# Mutating a minibinder against a Streptomyces primase/polymerase

The site posed a problem of mixed chemistry. Exposed leucines and prolines lay near an arginine, a glutamate and stretches of open backbone, so a binder had to cover nonpolar surface without stranding polar groups. The target was the N-terminal region of a bifunctional DNA primase/polymerase from Streptomyces, and the binder had 94 residues. All structures and binding effects described here were computed, and none were measured.

Target sequence: MNPTLTHTDADLSDLILGPLELGWLRPTGRVPDVLLAWENGALGEVPAGLAWDVVRLPTGVAYETVRRLRTARAPLGPVLATPLGVDFLVTPGSADGWDAPGSARLPDRTLVLLPHPDYFEPRHLGNRSWIVRPATGALTEGPALRDAYALARATAQTTR

Starting binder: SGLSPEDAAEFERELDEFAERLERFTGRDPDDPAVQREFQPLLEDFKRFLRRLVETGQFPELAQDIRNLSKASMPGAQAVMRNLIRSIRARLAQ

Predicted complex (target, then binder):
């Protein structure tokens, strides 16, 4: 047995040892680099536009937006809280022309920093935490996101 | 699963052998050309093993993993192999 193995190494192995659903990540071509980053306790780095686009919503409205997508039984992809807002991974092209107020589709090649999927609230890595953990290859559709966001914004205005 | 118990057991034994082979590279310098040359046969054997799993029809997603492995650095390939050994073992146990 390697005498340099530490409790931290065993904890990282436990995070990686559990079955990971990587259907959302496989099409990016970055699985080897991302898994290596996660094994090292780091954020994975994936450019937007390789396999999914990213729409960033303001944090104050994002949780209600998720709730509305679930109520509508819309396909719901990974959702990540970040210091800059809440990032929704969406079907490529489905958010083209995105113009909803207070939000943005991130430009292609914007680097998205992804924590291991076990970092969901209250756990954070680099001030990032999954709100909807990545699982299969399911992604959110831009039109459904736009509708849910519009309703969530309306709800926030009503409760002010 | 769609696999006979005999096929599943054989795949599990092969996974154990891959795990042992992979462990021999722990702590070795991935930038050392001699280490890379020793690693390459393991990687090619593992990709052939994944192809056999894809051909069963029970693991179609692994086709993308084969493509990703073909482009990976040695440390990246090791990470993918560790993850796949665990996830395939979990699938075979279902």

At the start, the binder's helix 3 faced target R26 and P32, while helix 4 covered target V31, P32, L35 and L36 and reached E39. Each step mutated the running best, initially this design. All mutations refer to the binder.

## Step 1: Q64→W and R86→K

Here Q64→W and R86→K were examined. Predicted binding was greatly diminished. In helix 3, Q64 had rested against target R26, while R86 in helix 4 had grazed target I16 and L17. The variant had no reliable pose, so either the bulky indole or the shorter lysine could have been responsible.

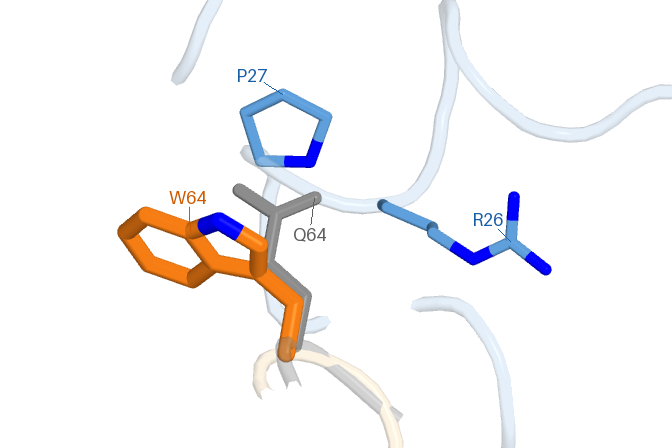
Q64→W overlaid on the earlier pose near target R26 and P27, with the old side chain gray, the new one orange and target residues blue. In every panel, a dashed line is a polar contact in that particular model; the discussion ignores those that don't recur across predictions.

## Step 2: E61→D and N68→G

Against the target, E61→D with N68→G made for a much worse predicted binder. Both sat in helix 3, with E61 against target R26 and N68 against target P32. No dependable pose emerged. Aspartate shortened the reach, and glycine removed a side chain and may have loosened the helix.

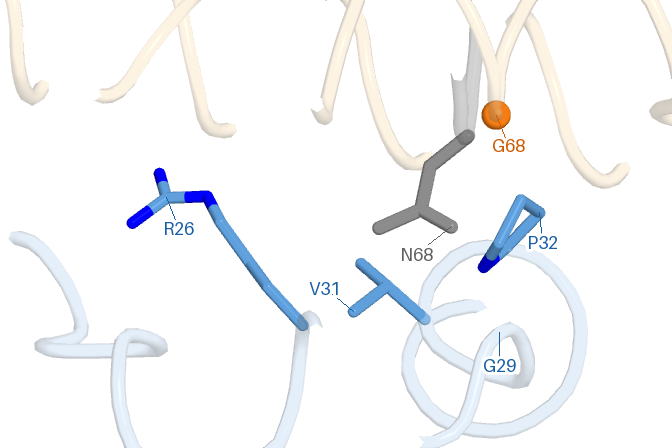
N68→G near target R26, G29, V31 and P32.

## Step 3: D7→E and N68→Q

The D7→E, N68→Q variant's predicted affinity was higher than that of the running best, and both mutations were kept. Position 7, in helix 1, made no lasting target contact in either form. Where N68 had only met target P32, Q68 also packed against G29 and V31 and hydrogen-bonded to the backbone of R26, R30 and V31. The extra methylene plausibly brought the amide within reach, although this mutation was not tested alone. Binder R86 also gained a hydrogen bond to the target's L17 backbone and contact with P19.

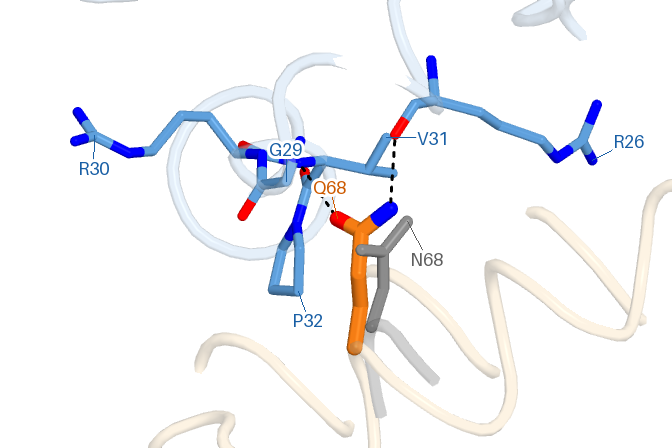
N68→Q beside target R26, G29, R30, V31 and P32.

## Step 4: D65→N and R82→V

This step examined D65→N and R82→V. Modelled binding fell sharply, and the complex could not be placed with confidence. D65 in helix 3 had formed a salt bridge with target R26, and R82 in helix 4 another with target E39. Neutral replacements could sustain neither, a likely cause of the decline.

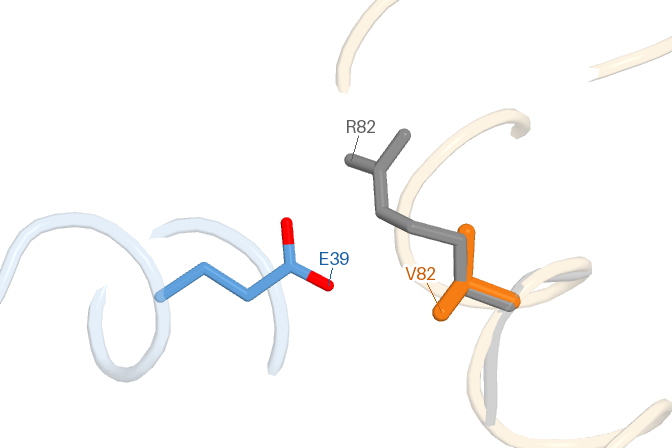
R82→V overlaid on the earlier pose near target E39.

## Step 5: A79→E and S87→D

A79→E with S87→D made for a far weaker computed binder, with no settled pose. In helix 4, A79 had nestled against target L35 and L36, and S87 had brushed target P19. Both mutations brought carboxylates toward nonpolar surface, and E79 may also have been repelled by target E39.

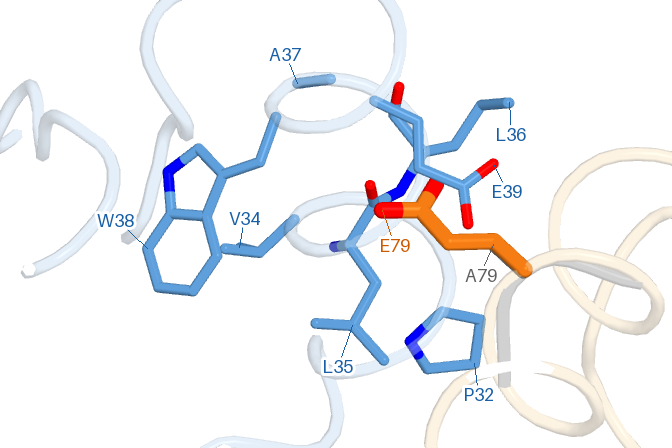
A79→E overlaid on the earlier pose near target L35, L36 and E39.

## Step 6: P75→W and A79→Y

The P75→W, A79→Y variant's expected affinity was far below that of the running best. These helix 4 residues had both touched target L36, and A79 also L35. Aromatic rings often suit leucines, but no credible pose was found, suggesting too little room for one or both.

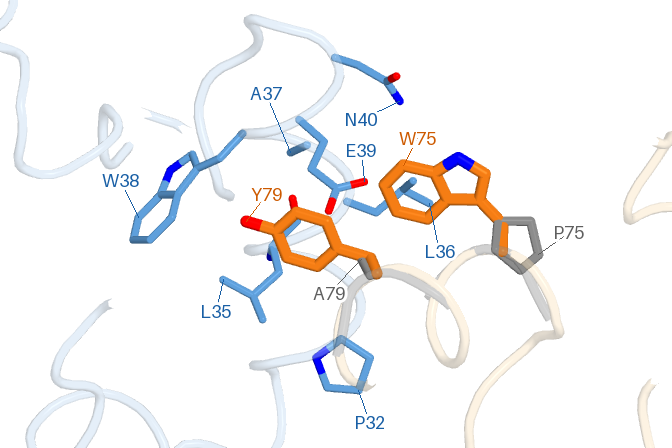
P75→W and A79→Y overlaid on the earlier pose near target L35, L36 and E39.

## Step 7: D65→P and L84→N

Here D65→P and L84→N were examined. Predicted binding was much reduced, and the pose was uncertain. D65 had paired with target R26, which L84 in helix 4 had only skimmed. Proline removed that charge pairing and probably distorted helix 3, while asparagine may have disturbed the binder's own packing.

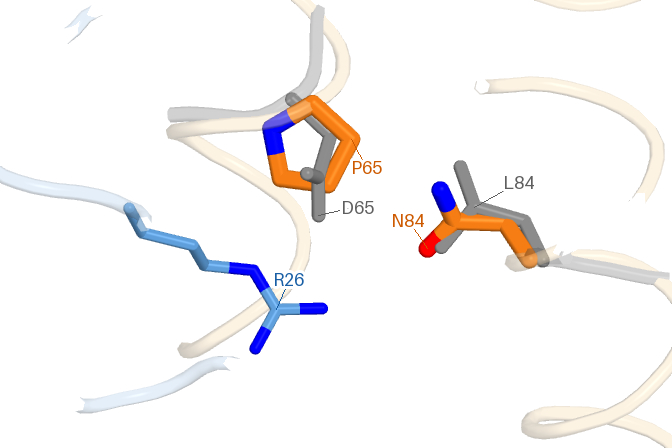
D65→P and L84→N overlaid on the earlier pose near target R26.

## Step 8: R82→W and R86→E

R82→W with R86→E made for a much poorer modelled binder, without a reliable pose. R82 had paired with target E39, and R86 had lain against target L17 and P19, bonding to the L17 backbone. Tryptophan could not form the salt bridge, and glutamate could not donate that hydrogen bond. Either loss could have mattered.

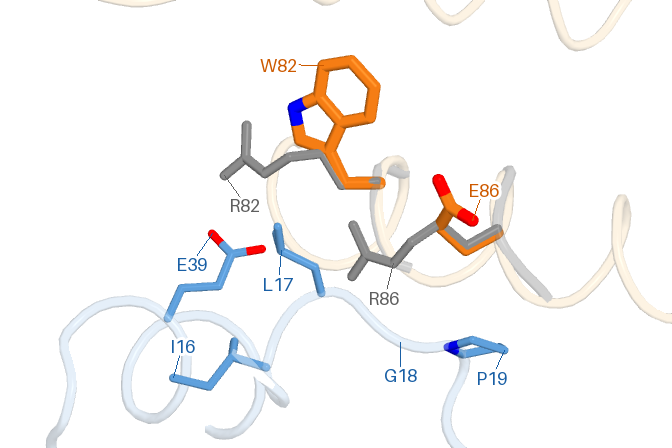
R82→W and R86→E overlaid on the earlier pose near target L17, P19 and E39.

## Step 9: Q64→K and R86→Q

Computed affinity for the Q64→K, R86→Q variant was far lower than for the running best, and no pose was trustworthy. Lysine put a positive charge where Q64 had met target R26. Glutamine, like the lysine and glutamate tried earlier at 86, lacked arginine's long reach and guanidinium, which may have been needed at target L17.

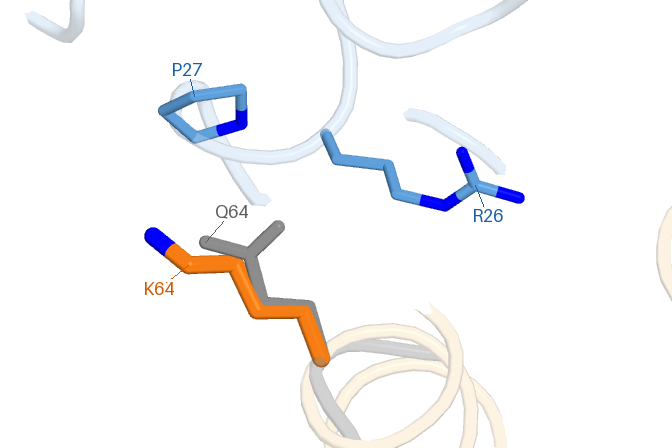
Q64→K overlaid on the earlier pose near target R26 and P27.

## Step 10: Q68→E and A79→L

Q68→E and A79→L were examined together. Predicted binding dropped steeply, leaving no clear pose. Glutamate matched Q68 in shape but could not donate hydrogen bonds to the target's backbone carbonyls. Leucine suited target L35 and L36 chemically, but may have been too large for alanine's place.

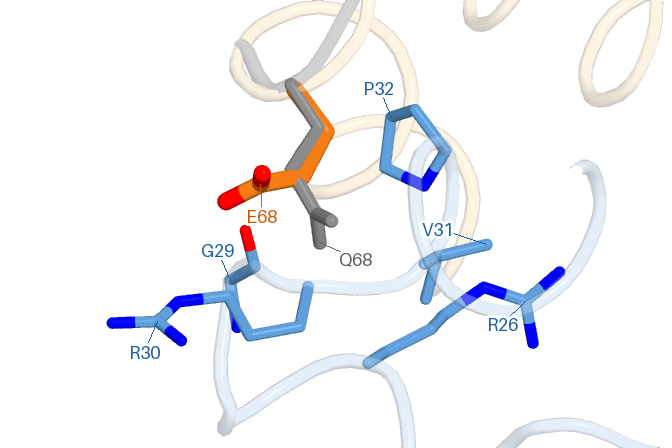
Q68→E overlaid on the earlier pose near target R26, G29, R30, V31 and P32.

## Step 11: Q58→G and G76→A

Against the target, Q58→G with G76→A made for a better predicted binder, which became the running best. Loop position 58 had no steady target contact before or after. In helix 4, G76 had scarcely reached target P32 and L36, whereas A76 packed against both. Its methyl plausibly filled a small gap and steadied the helix, though the loop mutation may have contributed. Binder A79 gained contact with target E39, and R86 lost its packing against target P19.

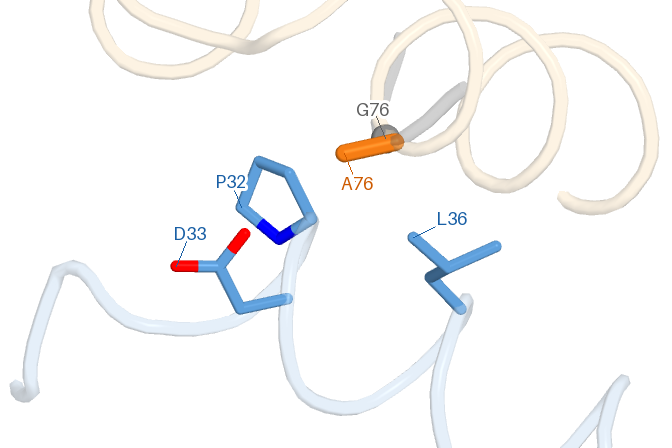
G76→A beside target P32, D33 and L36.

## Step 12: A76→V and A79→I

The A76→V, A79→I variant's modelled affinity was far below that of the running best, and its pose was unresolved. The alanines had fitted against target P32, L35, L36 and E39. Their β-branched replacements were bulkier and less favorable in a helix, and may have held the surfaces apart.

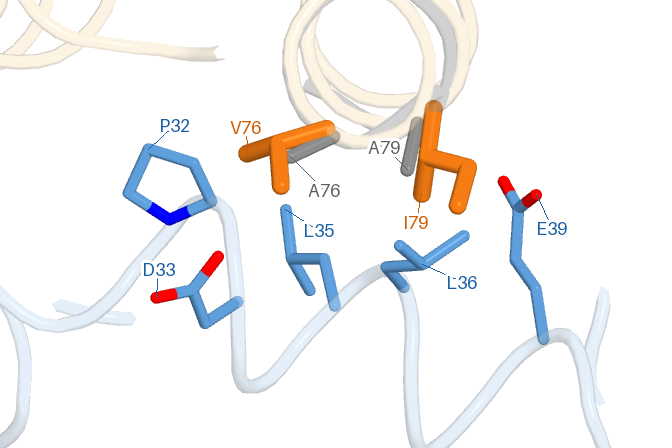
A76→V and A79→I overlaid on the earlier pose near target P32, L35, L36 and E39.

## Step 13: Q64→L and P75→R

Here Q64→L and P75→R were examined. Predicted binding was greatly diminished. Yet L64 still rested against target R26 and R75 against target L36, as their predecessors had, so the contacts did not explain the result. Losing an amide beside arginine or placing a charge beside leucine were possible costs.

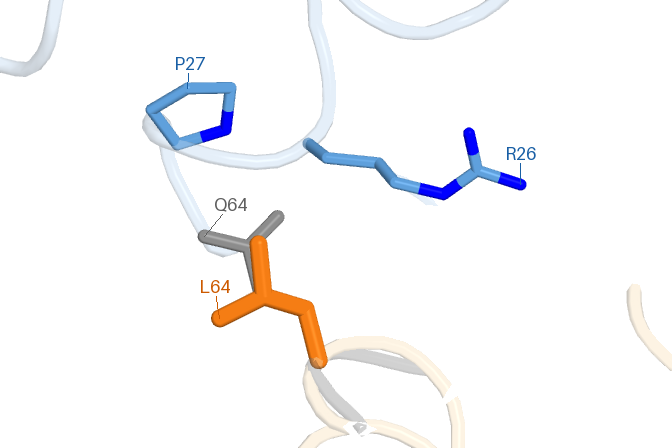
Q64→L beside target R26 and P27.

## Step 14: Q64→M and A79→Y

Q64→M with A79→Y made for a far worse computed binder that lacked a convincing pose. Methionine gave up the amide beside target R26, and tyrosine again brought a ring toward target L35, L36 and E39. Every replacement at 79 had been larger than alanine and had fared badly, suggesting crowding, although each had come with another mutation.

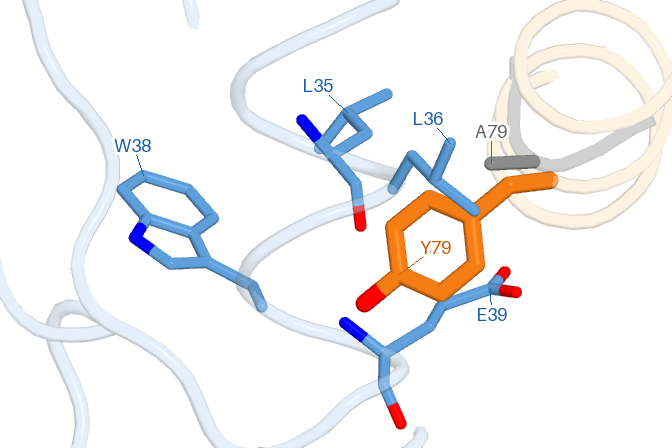
A79→Y overlaid on the earlier pose near target L35, L36, W38 and E39.

## Step 15: L62→F and A76→Y

The L62→F, A76→Y variant's expected affinity was much lower than that of the running best, with no firm pose. L62 in helix 3 had only grazed target R26, so phenylalanine may have acted on the binder's fold. Tyrosine, like valine, probably overfilled the space A76 had occupied against target P32 and L36.

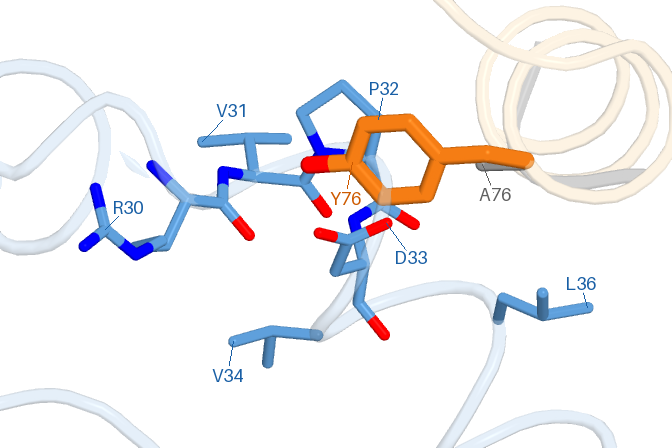
A76→Y overlaid on the earlier pose near target P32, D33 and L36.

## Step 16: D31→N and N83→A

This step examined D31→N and N83→A. Predicted binding was enhanced, and both were kept. Binder loop position 31 stayed clear of steady target contact. In helix 4, A83 lay against target L35 as N83 had, perhaps sparing the cost of burying an amide against leucine. Binder Q64 gained a hydrogen bond to the target's R26 backbone, while Q68 lost its bonds to R26 and V31 and its packing against V31. These mixed shifts did not single out a cause.

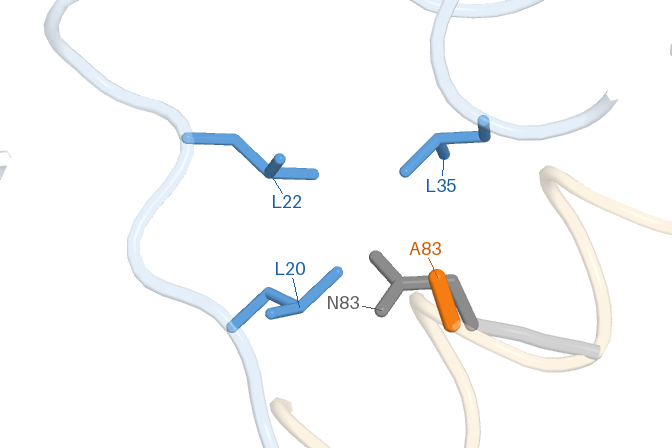
N83→A near target L20, L22 and L35.

## The final design

The step 16 variant was the best overall, carrying D7→E, D31→N, Q58→G, N68→Q, G76→A and N83→A. Its predicted binding was far better than the starting design's, and its interface was modelled with confidence.

Final binder: SGLSPEEAAEFERELDEFAERLERFTGRDPNDPAVQREFQPLLEDFKRFLRRLVETGGFPELAQDIRQLSKASMPAAQAVMRALIRSIRARLAQ

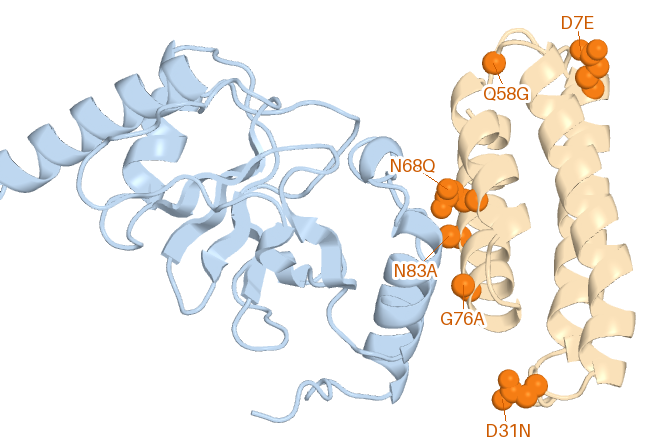
The final complex, with the target pale blue, the binder pale orange and side chains that differ from the start as orange spheres.

## What this target wants from a binder

Because mutations came in pairs, preferences at single positions remained inferences. The predictions favored small nonpolar side chains over target P32, L35 and L36, with alanine at binder positions 76, 79 and 83, flanked by A72, P75 and V80. Binder A90 added contact with target P19.

Around this patch, they favored matched polar groups. Binder D65 paired with target R26, supported by E61 and by Q64, which bonded to the R26 backbone. Q68 reached target G29 and P32, though its backbone hydrogen bonds did not persist. R82 paired with target E39, and R86 bonded to the target's L17 backbone.

The predictions disfavored variants with anything larger than alanine at 76 or 79, tryptophan or arginine at 75, glycine or glutamate at 68, or replacements for Q64, D65, R82 or R86. Overall, they favored a close, flat fit against the leucines, with a complementary charge on either side.